# An antibody Fv against an archaeal thioesterase superfamily protein

## The site and the starting Fv

The site posed a mixed chemical problem: leucine, valine, methionine and phenylalanine side chains lay beside charged and hydroxyl-bearing ones, so a binder had to cover nonpolar surface without stranding polar groups. The target was a thioesterase superfamily protein from a Euryarchaeota archaeon, possibly a single domain of it. All structures and changes in binding described here came from computation, and none from measurement.

Target sequence: MRLDHDLVSSVLKTDGFLRSFKLLGSTIKHDSVQIVIELTDNLLRVGSIMNGGAIATIIDFAGGLAVMNDESVLNEVTTNLSIQYISPVSKGPVTVDAKVLKRGKTISFVQIDIHDADHVLCATALGTWFIFR

Starting Fv: VH: QVQLVESGPEMRKPGESLKISCKTSGYTFTSYEIAWVRQLPGKGLQWMGIIDPGDGDTRYHPSVQGHVTMSTDSSLTTAYLQWSSLKASDTGIYYCARVQRFWGLPVGFLSWGQGTLVTVSS VL: DIQLTQSPDSLAVSLGERATINCKSSQSVLGPNKYLNWFAWYQHKSGQPPKLLFFWGSSRVSGVSDRFSGSGSGTDFTLTIDNLQAEDVALYYCQHNKDYRFNFGQGTKLEIK

Backbone model:
């Protein structure tokens, strides 16, 4: 099954946690997925910057989407995320870019970057996903 | 690419046996169930059952339970539908389909065989 | 055992107009997360295998025309075809896939008026 914007929108609605994110757009390419979300008040922590947990959540989601953009993949589970929080995210919209580094038979490797409205790199991550085929 | 290729048309008399096949390719055979769907003359689509090639578990629609047998051969990546004793009322088109999934959730039947015409008459 | 009943059994619609097909389920097909429905729509043209149009109720299969839309939840579902084209002449089926059972509705024949 091929990933497209409609499928991304449907999947966001299936998870009570993920549906709190407002999707503004998505772009799907063979080895990359970009999603753009609104920085809504419910994503902010004390001090009015994006909650570090919300950042981790959207990183994990975008990485999973990039992995699932492969018709040979039945399912996936996250095995590792290493996130560097570089700058606070205080201005939306927020851009999340997931780029597949390698599609292994049992493990896939993805880099995920977060940019704010000013195109500042605010977070970067490397993650690994176990692949069910 | 995912492909399902069914065996060719069959002609039989009532009481005869028959086994038709659905050869699959382009995916891991044991990871997806195979469904059988028939269309009898003047009738709509009828789901007949599914088989899990991983463990052989089957589910039949009550209208065909005890009348047909579904099986698989993983070494040939092939699913089978079999009658020990055909009836004239079995005349119809028989499709195999792979149960599509996304993130492990069932979606429906996206990939289908081309259909096998089975004609049972005296 | 979940039964699906489509209405109407057949309809004729003029080119460029809207066709509406309804499907009722004897039991709810809403999933445990309360967002996805275990429900699909198919198009079936003579001489071809059936074609999946929608899954999970209203999620469009990639490549299906924007003129088609699926709606509804639980027990009541609707397939809508806007700006009807000659290529849309076919049989249409709803299907549930709850509890690893995959029953179809009886089908709806769509013709050009």
């Amino acid at each position: 099954m091929r990933l497209d914007h409609d499928l991304v929108s449907s999947v966001l609605k299936t998870d009570g946690f993920l549906r709190s994110f407002k999707l503004l757009g998505s772009t799907i390419k063979h080895d990359s997925v970009q999603i753009v979300i609104e920085l809504t008040d419910n994503l902010l922590r004390v001090g009015s910057i994006m909650n570090g947990g919300a950042i981790a959540t959207i990183i994990d989601f975008a990485g999973g989407l990039a992995v699932m953009n492969d018709e040979s993949v039945l399912n996936e589970v996250t095995t590792n995320l290493s996130i560097q929080y570089i700058s606070p995210v205080s201005k939306g919209p927020v851009t999340v870019d997931a780029k597949v580094l390698k599609r292994g038979k049992t493990i896939s490797f993805v880099q995920i970057d977060i940019h704010d409205a000013d195109h500042v790199l605010c977070a970067t991550a490397l993650g690994t996903w176990f692949i069910f085929r | 690419q995912v492909q399902l290729v069914e065996s060719g048309p069959e002609m039989r008399k009532p009481g005869e046996s028959l086994k038709i096949s659905c050869k699959t390719s382009g995916y891991t055979f044991t990871s997806y169930e195979i469904a059988w769907v028939r269309q009898l003359p003047g009738k709509g689509l009828q789901w007949m059952g599914i088989i899990d090639p991983g463990d052989g578990d089957t589910r039949y629609h009550p209208s065909v339970q005890g009348h047909v047998t579904m099986s698989t051969d993983s070494s040939l990546t092939t699913a089978y539908l079999q009658w020990s004793s055909l009836k004239a009322s079995d005349t119809g088109i028989y499709y195999c389909a792979r149960v599509q999934r996304f993130w492990g959730l069932p979606v429906g039947f996206l990939s289908w065989g081309q259909g096998t015409l089975v004609t049972v008459s005296s | 055992d979940i039964q699906l009943t489509q209405s109407p059994d057949s309809l004729a619609v003029s080119l460029g107009e809207r066709a509406t097909i309804n499907c009722k389920s004897s039991q709810s097909v809403l999933g445990p997360n309360k967002y996805l429905n275990w429900f699909a729509w198919y198009q079936h043209k003579s001489g071809q295998p059936p074609k999946l149009l929608f899954f999970w109720g209203s999620s469009r299969v990639s490549g299906v025309s924007d003129r088609f839309s699926g709606s509804g939840s639980g027990t009541d579902f609707t397939l809508t075809i806007d700006n009807l084209q000659a290529e849309d002449v076919a049989l249409y089926y709803c299907q549930h896939n709850k509890d690893y059972r995959f029953n179809f509705g009886q089908g709806t024949k769509l013709e050009i008026k």

Residues were numbered sequentially along each chain, not by an antibody scheme. In the starting model, VH Phe102 and Trp103 of CDR-H3 lay against a largely helical patch that included target Val11 and Met68. VL residues met the target's N-terminal stretch, from Met1 to Arg19. Each mutant carried one substitution and was compared with the incumbent, the best design up to that point.

## CDR-L1 and the CDR-H3 contact with target Met1

Changing VL phenylalanine 39 to leucine was predicted to be severely damaging. This CDR-L1 residue had no stable contact with the target, yet the mutant could not be placed reliably on it. The contacts offered no explanation.

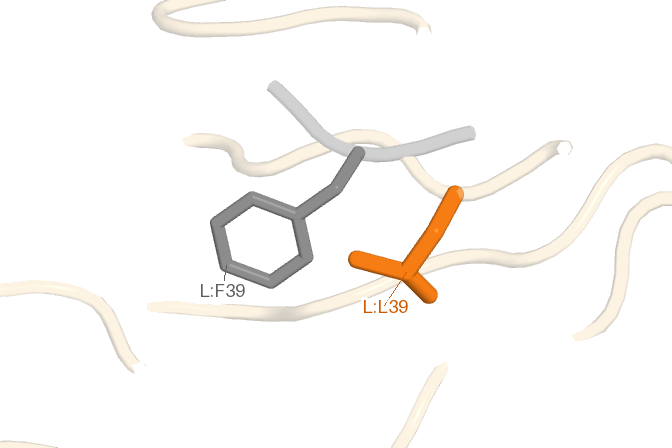
VL phenylalanine 39 to leucine, with the old side chain gray and the new one orange; target residues, blue in these close-ups, were too distant to be drawn. Each close-up shows one of several predicted models, with close polar atoms joined by dashes; the text counts only contacts that most of the models share.

Predicted affinity was also much lower for VH valine 107 to isoleucine. Val107 had rested against target Met1, whereas the mutant yielded no dependable binding geometry. Isoleucine adds only a methylene group, which suggested little spare room here.

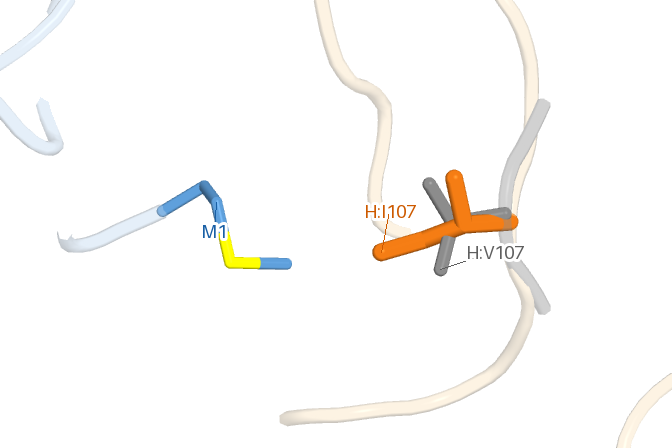
VH valine 107 to isoleucine, beside target Met1.

VH valine 107 to glycine was predicted to weaken binding, though less drastically. The side chain that met target Met1 was gone, and the mutant's placement was again uncertain. With both a larger and a smaller residue faring worse, valine probably suited the space or the shape of the loop.

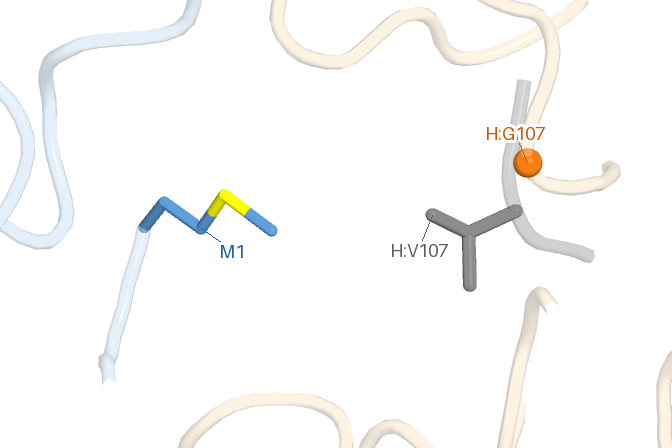
VH valine 107 to glycine, with target Met1.

The substitution of VL valine 29 to leucine was predicted to be advantageous, and this mutant became the incumbent. Neither side chain touched the target consistently, and elsewhere VH Arg101 lost its contact with target Leu74. The contacts did not account for the gain, although an indirect effect on the shape of CDR-L1 was possible.

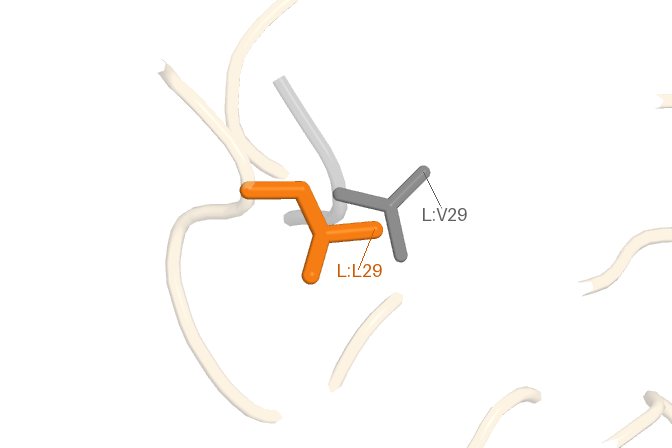
VL valine 29 to leucine, with no target residue near enough to show.

## Aromatic positions in VH and VL

On the new incumbent, VH tyrosine 32 to lysine lowered predicted affinity. The CDR-H1 tyrosine had lain against target Leu74 and hydrogen-bonded to the backbone of target Glu71. Lysine kept the Leu74 contact but not the bond, so its flexible chain appeared to replace only the nonpolar part of tyrosine's role.

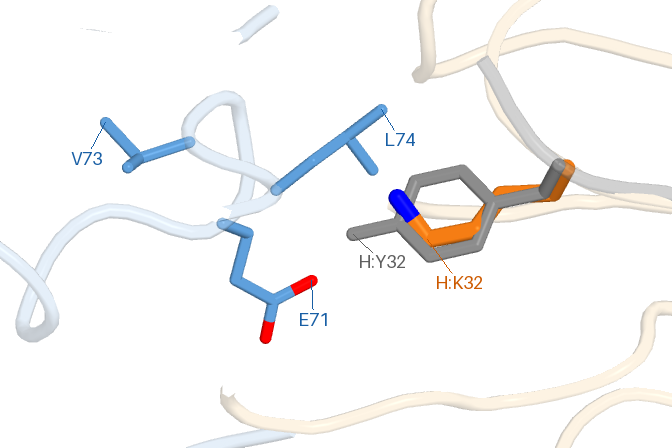
VH tyrosine 32 to lysine, near target Glu71, Val73 and Leu74.

VL phenylalanine 39 to leucine, retested with VL Leu29 present, was predicted to be tolerated, with essentially no change, and was not adopted. Neither residue engaged the target steadily. The contrast with the earlier result could have reflected an interplay within CDR-L1 or variability in the predictions; the contacts did not distinguish the two.

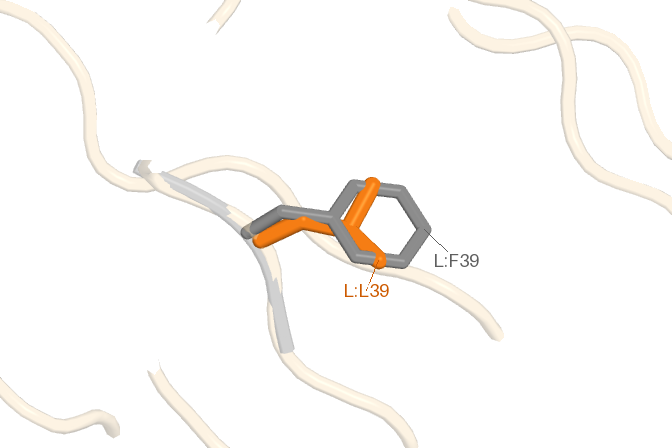
VL phenylalanine 39 to leucine, with no target residue within drawing range.

VH tryptophan 103 to lysine was predicted to weaken binding greatly. The tryptophan had contacted target Val11, Phe61, Gly64, Leu65, Met68 and Glu76, and hydrogen-bonded to Glu76. Lysine formed a salt bridge with Glu76 and a backbone hydrogen bond to target Asn75, but of the nonpolar patch it reached only Met68. The new charge pairing apparently could not compensate for the surface that the indole ring had covered.

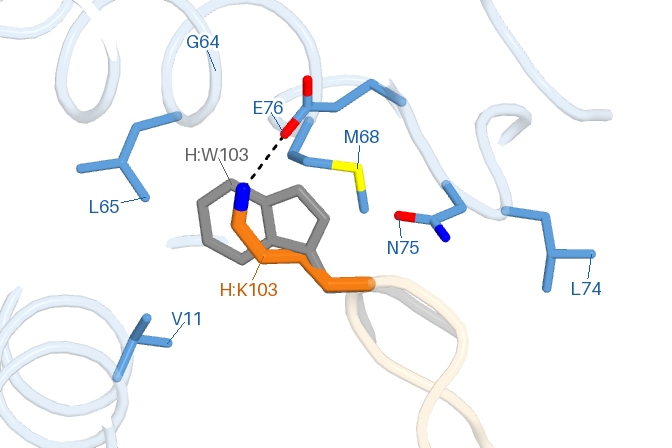
VH tryptophan 103 to lysine, among target Val11, Gly64, Leu65, Met68 and Glu76.

For VH tryptophan 103 to tyrosine, predicted affinity was lower as well, by a smaller margin. Tyrosine retained contact with target Val11, Met68 and Glu76, but lost Phe61, Gly64, Leu65 and the hydrogen bond. VH Arg101 regained its contact with target Leu74. A smaller aromatic ring thus seemed to fill the patch better than lysine but less completely than tryptophan.

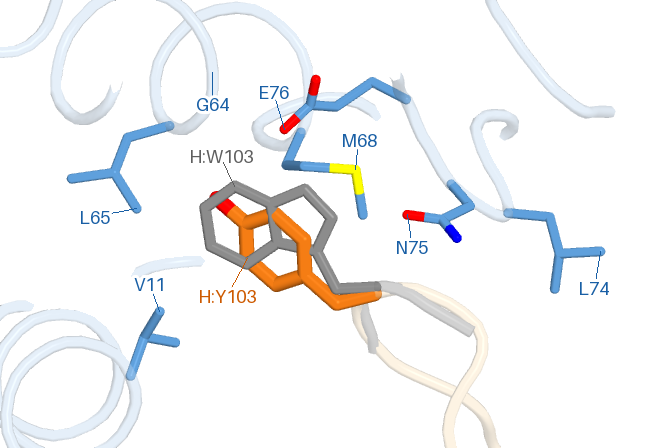
VH tryptophan 103 to tyrosine, facing target Val11, Leu65, Met68 and Glu76.

## The rim along the target's N-terminal stretch and strand

Converting VL arginine 60 to serine was predicted to be highly damaging. This CDR-L2 arginine had formed a salt bridge with target Asp6 in the starting model, but in the incumbent it only grazed target Asp6 and Ser10. The mutant had no well-defined position on the target. Loss of a positive charge near the aspartate may have mattered, although such marginal contacts poorly explained so large an effect.

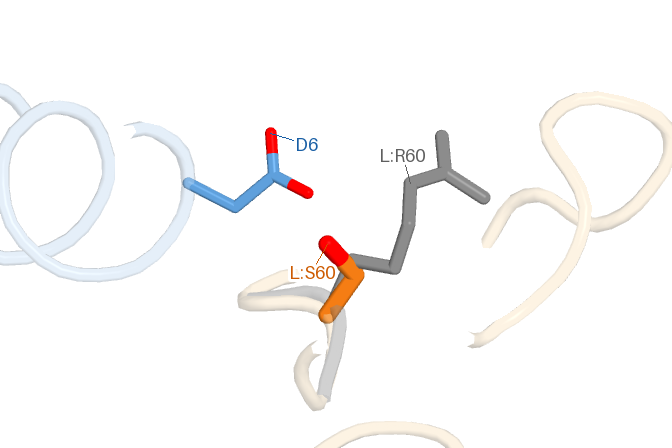
VL arginine 60 to serine, overlaid on the earlier design's pose, with target Asp6.

VH leucine 110 to phenylalanine was predicted to weaken binding. Both side chains lay against target Met1. Elsewhere, VH Trp103 gained a backbone hydrogen bond to target Asn75 and lost contact with target Gly64, so the bulkier ring may have shifted the way CDR-H3 sat.

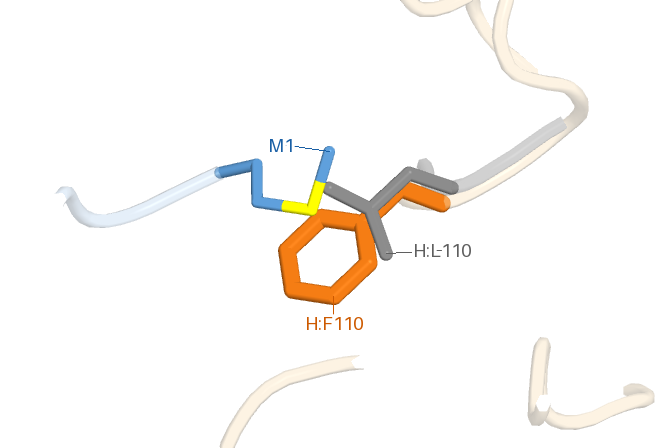
VH leucine 110 to phenylalanine, next to target Met1.

With VL serine 59 to glutamate, predicted affinity fell sharply. The serine had only brushed target Ser10 and Thr14, and no credible arrangement of the mutant complex emerged. A longer, charged side chain may have been hard to accommodate against this helix.

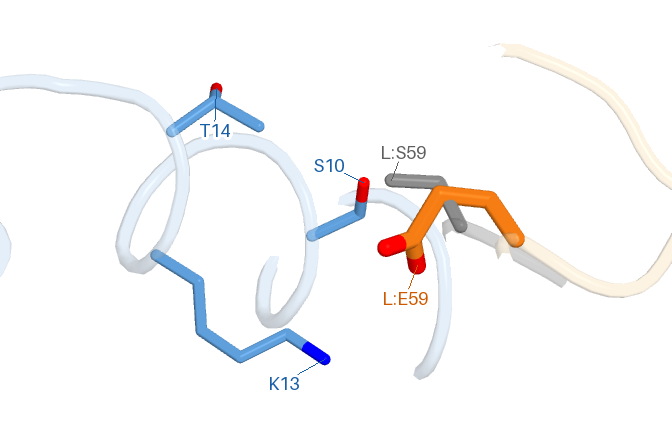
VL serine 59 to glutamate, near target Ser10, Lys13 and Thr14.

VH glycine 104 to arginine left predicted binding about the same, and the incumbent was retained. The glycine had formed a main-chain hydrogen bond with the backbone of target Leu74, whereas arginine lay against target Asn75 instead. One interaction with the strand seemed to have been exchanged for another of similar value.

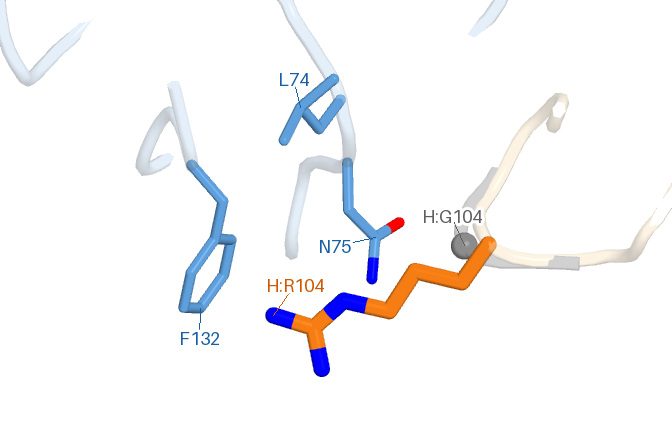
VH glycine 104 to arginine, with target Leu74, Asn75 and Phe132.

VL leucine 36 to arginine was predicted to strengthen binding, and the mutant became the incumbent. Leucine had simply rested on target Thr14. Arginine kept that contact and added hydrogen bonds to the threonine's side chain and backbone, while VL Trp56 came into contact with target Ser10 and Val11. A long side chain ending in hydrogen-bond donors plausibly suited a residue that offered both a methyl group and oxygen acceptors.

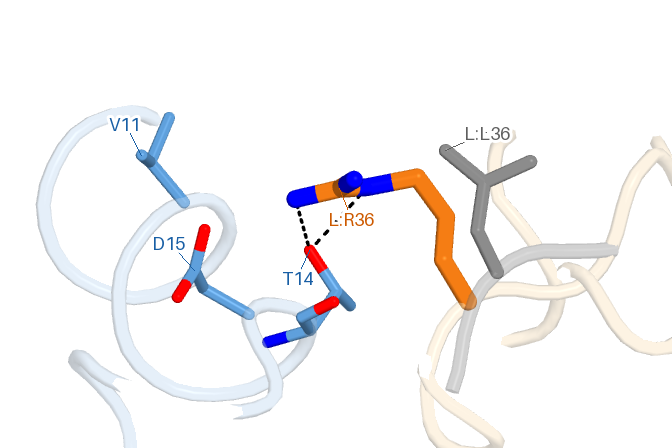
VL leucine 36 to arginine, beside target Val11, Thr14 and Asp15.

In that background, VL serine 59 to arginine was predicted to be strongly damaging. The serine had been hydrogen-bonded to target Ser10, and the mutant's binding mode could not be established. Because long side chains of either charge fared badly here, size or the burial of a charge was a likelier cause than the sign of the charge.

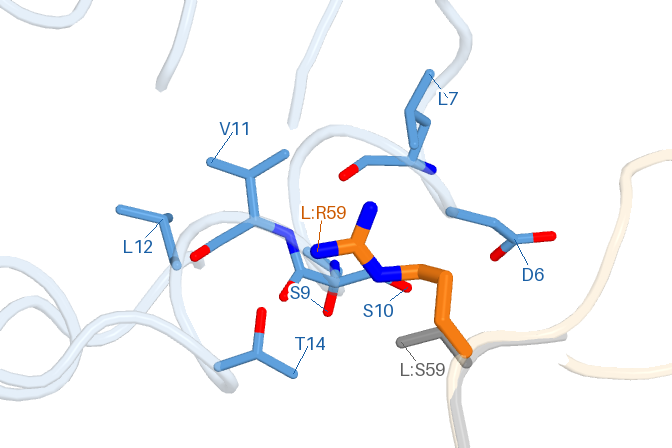
VL serine 59 to arginine, superimposed on the earlier design's pose, with target residues including Asp6, Ser10 and Thr14.

## The resulting complex

The best design carried VL valine 29 to leucine and VL leucine 36 to arginine, with VH unchanged. Its predicted affinity was much higher than that of the starting Fv, although the modelled interface was only moderately certain.

Final Fv: VH: QVQLVESGPEMRKPGESLKISCKTSGYTFTSYEIAWVRQLPGKGLQWMGIIDPGDGDTRYHPSVQGHVTMSTDSSLTTAYLQWSSLKASDTGIYYCARVQRFWGLPVGFLSWGQGTLVTVSS VL: DIQLTQSPDSLAVSLGERATINCKSSQSLLGPNKYRNWFAWYQHKSGQPPKLLFFWGSSRVSGVSDRFSGSGSGTDFTLTIDNLQAEDVALYYCQHNKDYRFNFGQGTKLEIK

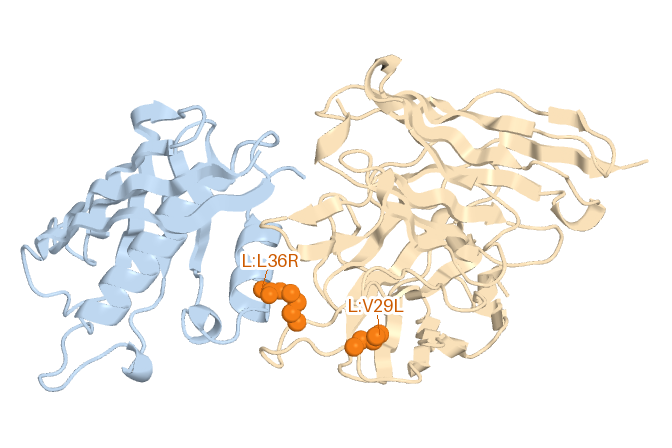
The final complex, with the target pale blue, the Fv pale orange and the side chains that differ from the start as orange spheres.

## What the target asked of a binder

The predictions favored a large aromatic anchor, tryptophan at VH 103, covering target Val11, Phe61, Gly64, Leu65 and Met68 and hydrogen-bonding to Glu76. VH Phe102 lay beside it on target Leu7, Val11 and Met68, but was never varied. Near target Met1, the preferred residues were modest aliphatic ones, valine at VH 107 and leucine at VH 110. Tyrosine was preferred to lysine at VH 32 against target Leu74, while VH 104 accepted either glycine or arginine.

On the polar rim, the predictions favored a long hydrogen-bond donor at VL 36 for target Thr14, a small serine at VL 59 by target Ser10, and arginine at VL 60. Leucine at VL 29 was favored without any steady target contact. They argued against shrinking the anchor or trading it for a salt bridge, adding bulk near target Met1, removing the VH 107 side chain, and placing long charged residues at VL 59.